Changing an antibody's contacts with an HtaA domain-containing protein

The target is an HtaA domain-containing protein from Micrococcaceae, and the sequence shown may be only one domain of it.

Target: MRYLGALEDTQVELDGGASMLDVGAFNFPLAVDALDSPGSYAFRGTVQLTAHGGLLAVTLRDPQLDIQEDTATLSVDSGTGHPLVLCTLEGGAYEALGEDLVWSADKVCLTEAGVPTFGGQYQPGQALDPVLLRIPLS

Starting antibody, heavy chain (HC) and light chain (LC), each numbered sequentially: VH: EVQLVESGGGLVQPGGSLRLSCAASGFTFSNNWMSWVRQAPGKGLEWVANISSSGSTTYYLDSLKGRFTISRDNAKNSLYLQMNSLRAEDTAVYYCARISQFKQGALYPWGQGTLVTVSS VL: DIQMTQSPSSLSASVGDRVTITCRASQGVYKFLAWYQQKPGKAPKLLLYAASNLQSGVPSRFSGSGSGTDFTLTISSLQPEDFATYYCQQNLYYPRTFGQGTKVEIK

Every structure here is modelled, and the effect of each substitution is inferred from how a structure prediction model rates the interface; nothing has been measured.

Predict the consequence of HC N32->H + LC N53->S for target engagement. HC N32, in CDR-H1, only grazes target E69 and D70, while LC N53, in CDR-L2, has no steady target contact.

Prediction: probably stronger engagement. HC H32 now hydrogen-bonds to target D70 and packs against it, although HC R98 gives up its salt bridge with D70. Histidine can carry positive charge, which may suit an acidic residue. LC S53 still touches nothing, but the pair is not separated. Both substitutions carry forward.

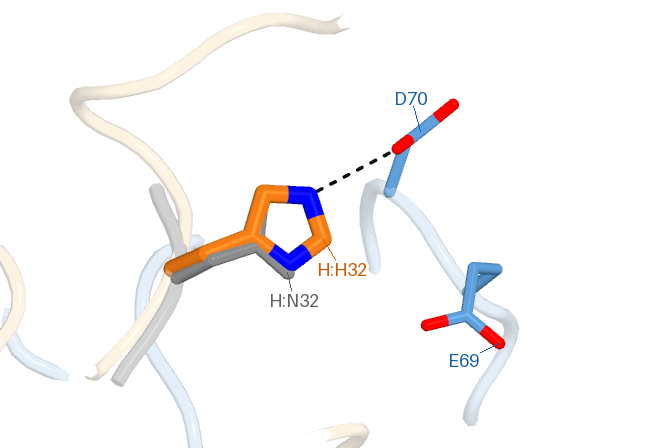
HC N32->H near target E69 and D70, with the old side chain gray, the new one orange and the target's residues blue. Each close-up shows one of several predicted models, with close polar atoms joined by dashes; the text counts only contacts that most of the models share.

Classify the HC S53->E + S54->L + F102->I variant as affinity-enhancing, affinity-reducing, or neutral toward the target. In CDR-H2, S53 bonds to target D106 through both backbone and side chain, and S54 does so through its backbone. In CDR-H3, F102 packs on target Q68 and E69.

Prediction: strongly affinity-reducing. E53 packs on target G91 and hydrogen-bonds to the backbone of D106, L54 leans on K107, and I102 keeps the old F102 contacts and adds I67. The likely problem is acidic E53 beside acidic D106, though three changes at once leave the blame unassigned. The best design so far stays as it was.

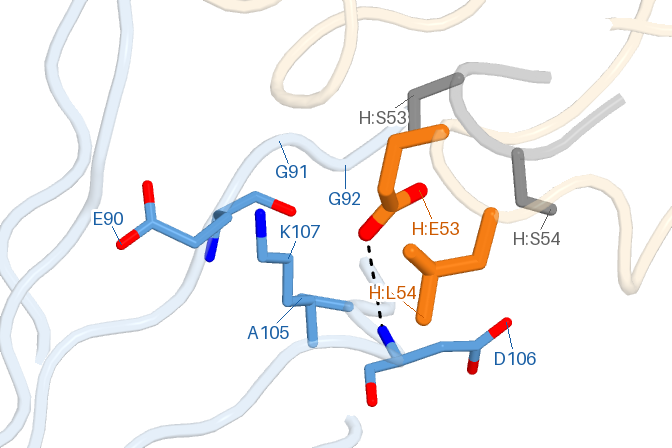
HC S53->E and S54->L near target E90, G91, G92, A105, D106 and K107.

Up, down, or flat: binding after LC R96->S? In the best design so far this CDR-L3 arginine makes only slight contact with target Y94.

Prediction: flat. S96 has no steady target contact. Little was there to lose, which probably explains the result. The substitution is not kept.

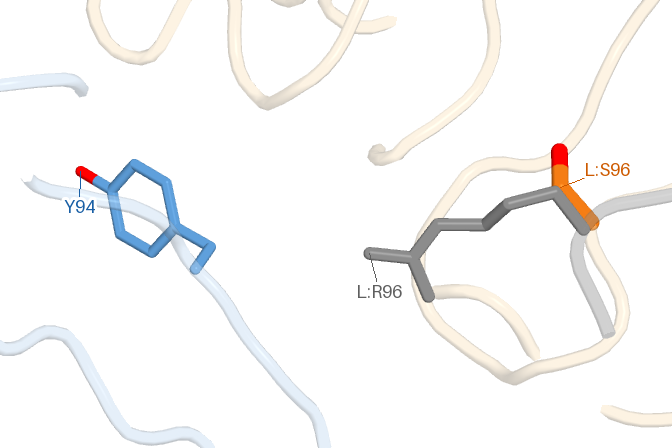
LC R96->S near target Y94.

Predict the consequence of HC S54->Y + HC Y59->L + LC Y94->W for target engagement. HC S54 bonds to target D106 through its backbone, HC Y59 hydrogen-bonds to target E95, and LC Y94 packs on that same E95.

Prediction: probably weaker engagement. HC Y54 gains a hydrogen bond to target E90 and packs on D106, but HC L59 has no steady contact and LC W94 hardly meets E95. Leucine's side chain cannot hydrogen-bond, so weaker contact with E95 may outweigh the gains. The candidate is dropped, its three effects unseparated.

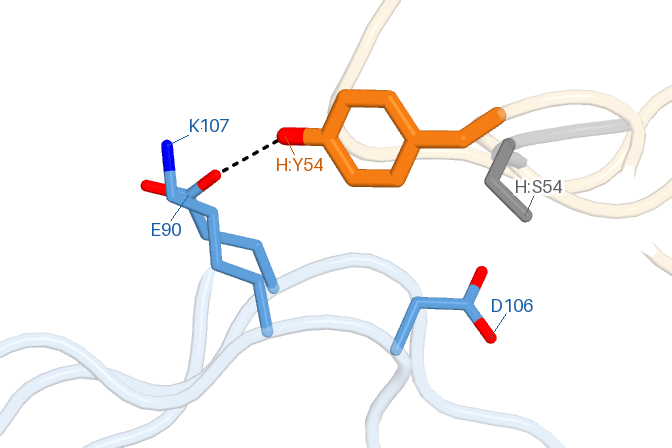
HC S54->Y near target E90, D106 and K107.

Classify the HC S52->G + S53->R variant as affinity-enhancing, affinity-reducing, or neutral toward the target. S52 lightly touches target D106, and S53 bonds to it through backbone and side chain.

Prediction: strongly affinity-reducing. The model finds no reliable placement for either new residue, so there are no contacts to explain the loss. Arginine's charge is opposite to that of D106, yet this does not rescue the pair. The best design so far is unchanged.

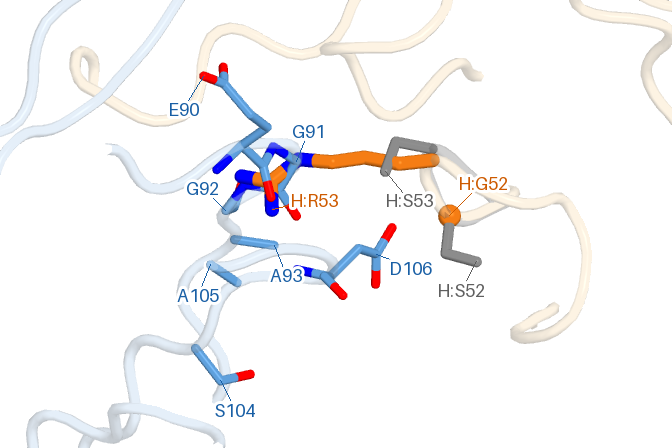
HC S53->R and S52->G, the variant laid onto the earlier design's pose, near target E90, G91, G92, A93, S104, A105 and D106.

Up, down, or flat: binding after HC S100->Y? This small CDR-H3 serine hydrogen-bonds to target E69.

Prediction: down, and by a lot. No trustworthy pose emerges for Y100. Tyrosine is far bulkier than serine, so lack of room is a plausible cause, but the model does not show it directly. S100 stays.

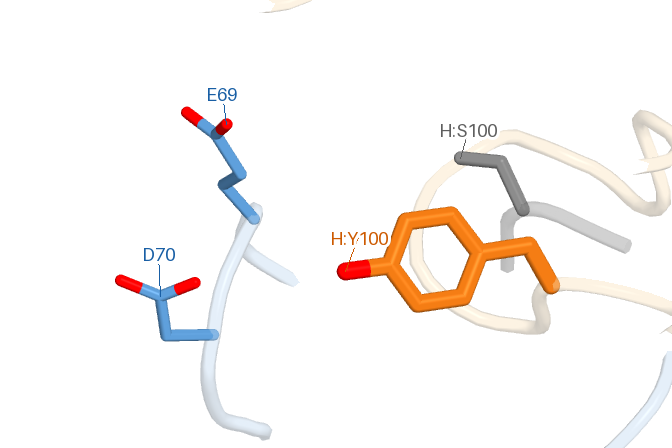
HC S100->Y near target E69 and D70.

Predict the consequence of HC S54->D + LC Y93->R for target engagement. HC S54 bonds to target D106 through its backbone, and LC Y93, in CDR-L3, packs on target A96.

Prediction: probably much weaker engagement. HC D54 keeps the backbone bond but sets a negative charge close to negative D106, a likely penalty. LC R93 still packs on A96 and hydrogen-bonds to the backbone of target G98. Elsewhere, HC Q104 loses its packing on target Y94, and LC L92 loses its backbone bond with A96. The two substitutions are not separated, and neither is kept.

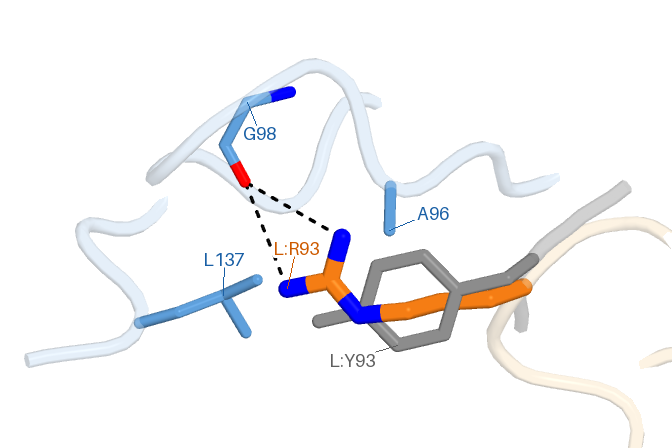
LC Y93->R near target A96, G98 and L137.

Classify the LC F32->V variant as affinity-enhancing, affinity-reducing, or neutral toward the target. F32, in CDR-L1, packs on target Y94 and L101.

Prediction: neutral. V32 makes only light contact with L101, as expected of a smaller side chain. On the heavy chain, Q101 gains bonds to target E69 and W103 while N31 and H32 lose theirs to D70; these shifts may roughly cancel. F32 is retained.

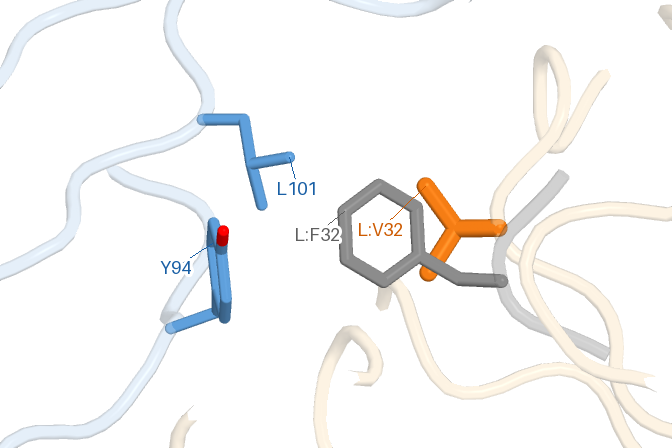
LC F32->V near target Y94 and L101.

Up, down, or flat: binding after HC Y59->E + LC Y93->I? HC Y59 hydrogen-bonds to target E95, and LC Y93 packs on target A96.

Prediction: down. HC E59 has no steady target contact; its charge matches that of E95, so repulsion is likely. LC I93 still packs on A96, but neighboring LC L92 loses both its packing and its backbone bond there. HC W33 gains packing on E95, evidently not enough to compensate. The shares of the two substitutions remain unknown, and the best design so far stands.

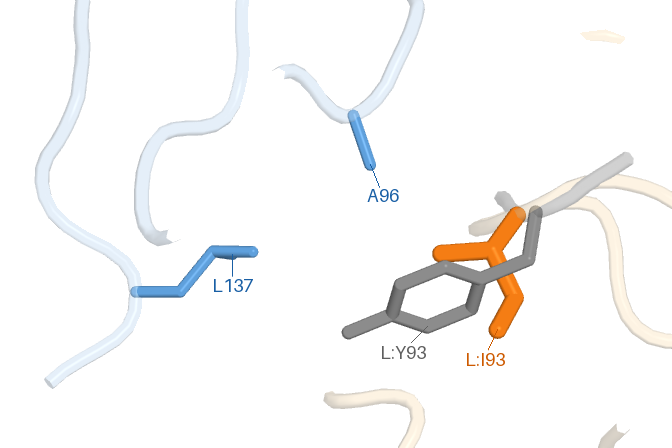
LC Y93->I near target A96 and L137.

Predict the consequence of HC S52->V + F102->Y for target engagement. S52 lightly touches target D106, and F102 packs on target Q68 and E69.

Prediction: probably much weaker engagement. Neither V52 nor Y102 settles into a dependable position, so the contacts cannot say which one does the harm. Both original residues remain.

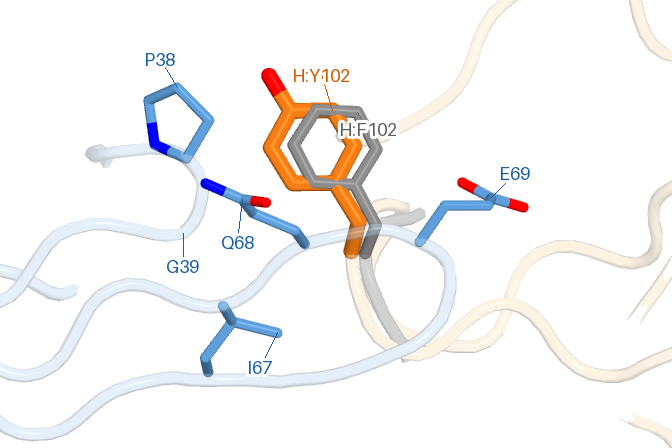
HC F102->Y near target P38, G39, I67, Q68 and E69.

Classify the HC S53->Y variant as affinity-enhancing, affinity-reducing, or neutral toward the target. S53 bonds to target D106 through both backbone and side chain.

Prediction: affinity-reducing. Y53 keeps a hydrogen bond to D106 and packs on target G91 and K107, and HC N31 gains a bond to K107. The backbone bond to D106 is gone, however. More contact does not mean a better prediction here; the larger side chain may cost the closer fit of serine. S53 stays.

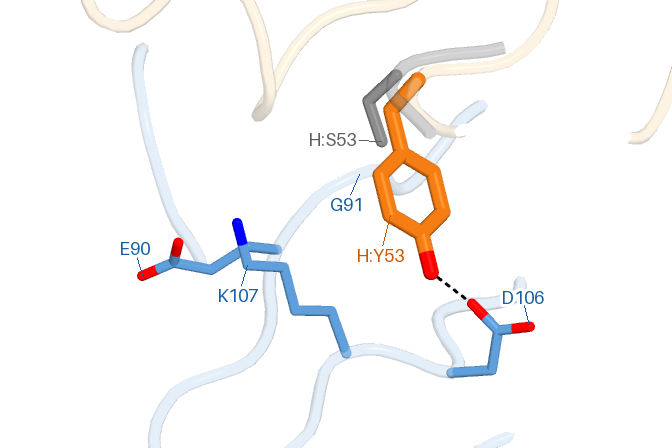
HC S53->Y near target E90, G91, D106 and K107.

Up, down, or flat: binding after HC S53->F? The same serine, with its paired bonds to target D106, is replaced by a ring with no hydroxyl.

Prediction: down, and by a lot. F53 has no reliable pose. Its side chain cannot hydrogen-bond to D106, which may be why it is predicted to fare worse than tyrosine. S53 is kept again.

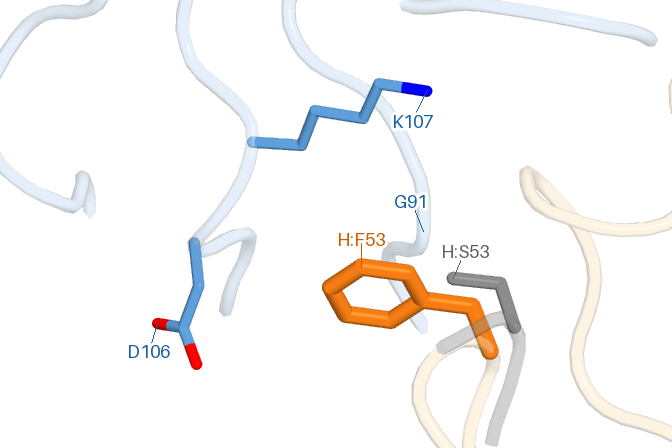
HC S53->F near target G91, D106 and K107.

Predict the consequence of HC R98->W + LC R96->W for target engagement. HC R98, in CDR-H3, makes light contact with target E69 and D70, and LC R96 lightly touches target Y94.

Prediction: probably weaker engagement. Neither tryptophan finds a steady target contact. HC N31 and H32 lose their bonds to D70, and HC S100 loses its bond to E69, while HC Q101 gains bonds to target L89 and E90. Two bulky residues may disturb their neighbors, but their effects are not separated. Neither is kept.

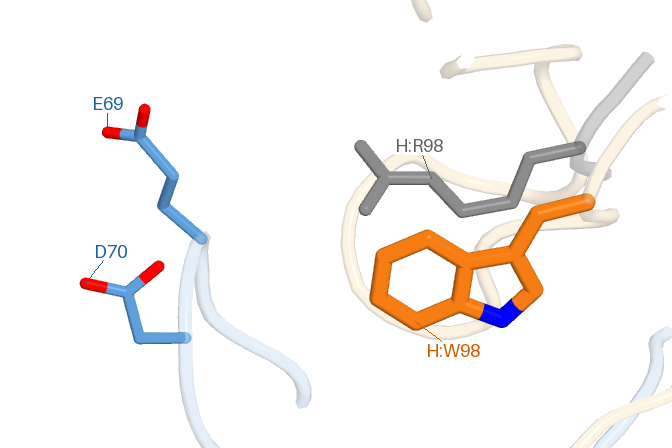
HC R98->W near target E69 and D70.

Classify the HC Q104->R variant as affinity-enhancing, affinity-reducing, or neutral toward the target. Q104, in CDR-H3, packs on target Y94.

Prediction: affinity-enhancing. R104 hydrogen-bonds to the backbone of target L35 and S37, and LC K31 now packs on target D36. Arginine's longer, more polar side chain probably suits this loop. R104 joins the best design so far.

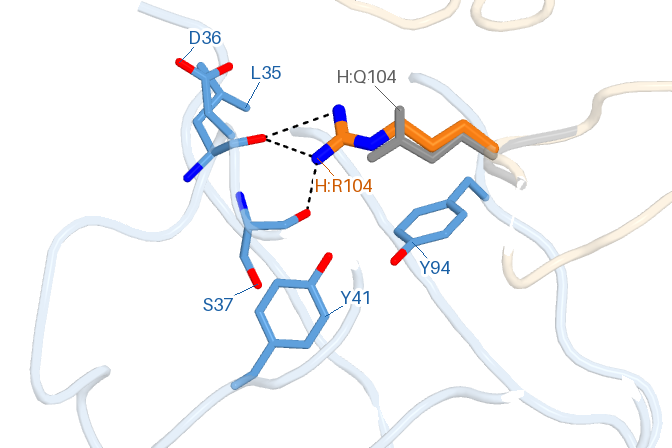
HC Q104->R near target L35, D36, S37, Y41 and Y94.

Up, down, or flat: binding after HC N31->F + HC R98->A + LC Y30->H? HC N31 hydrogen-bonds to the backbone of target D70, packs on E90 and shares a backbone bond with G91. HC R98 forms a salt bridge with target E69. LC Y30 packs on target L35 and L137 and bonds to the backbone of L137.

Prediction: up. HC F31 packs on D70, T71 and E90 and keeps the bond with G91, HC A98 touches nothing, and LC H30 repeats every contact of the old tyrosine. The broader packing of F31 may offset the lost salt bridge, though the three substitutions are not separated. All three carry forward.

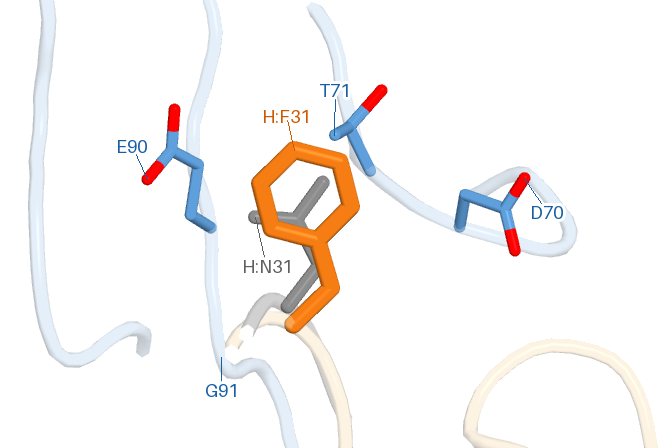
HC N31->F near target D70, T71, E90 and G91.

This last candidate is the best overall, predicted to be far better than the starting antibody. It carries HC N31->F, N32->H, R98->A and Q104->R, with LC Y30->H and N53->S.

Final antibody: VH: EVQLVESGGGLVQPGGSLRLSCAASGFTFSFHWMSWVRQAPGKGLEWVANISSSGSTTYYLDSLKGRFTISRDNAKNSLYLQMNSLRAEDTAVYYCAAISQFKRGALYPWGQGTLVTVSS VL: DIQMTQSPSSLSASVGDRVTITCRASQGVHKFLAWYQQKPGKAPKLLLYAASSLQSGVPSRFSGSGSGTDFTLTISSLQPEDFATYYCQQNLYYPRTFGQGTKVEIK

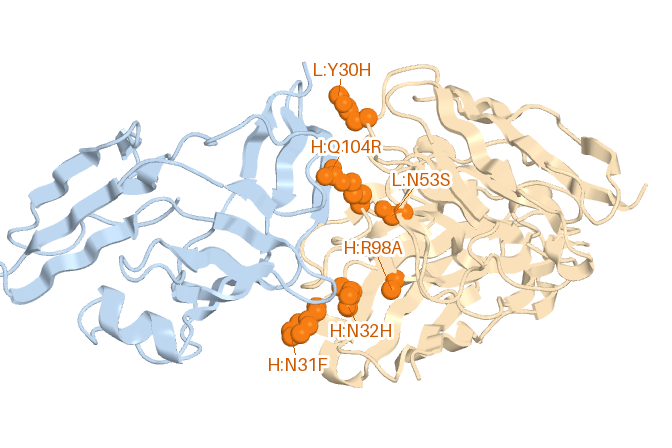
The whole final complex, target pale blue and binder pale orange, with side chains that differ from the start as orange spheres.

What does this target want from a binder? The predictions favor a heavy chain that meets its acidic surface with small or polar groups. At HC 53, serine bonded to target D106 is preferred: tyrosine and phenylalanine each lose alone, and glutamate and arginine lose in combinations. Serine is also the safer choice at HC 52 and 54, though every change there came with others. At HC 100, keep serine and avoid tyrosine.

At HC 104, the predictions favor arginine, reaching the backbone of the target's loop at L35 to S37. At HC 31 and 32, phenylalanine and histidine fit beside D70, with less certainty because each arrived with company. HC Y59 should probably stay to bond with E95, and HC F102 to pack on Q68 and E69. HC Q101 and K103, never varied, hold the loop around Q68 to T71, K103 through a salt bridge with E69. HC R98 appears dispensable, since alanine sits there in the best design.

The light chain asks for packing at LC 30, 92 and 93, against target L35, A96 and L137. LC 32 and 96 look more tolerant: valine and serine, respectively, are predicted neutral. Above all, avoid adding negative charge near D106 or E95, and do not assume that a larger side chain or an extra contact will help.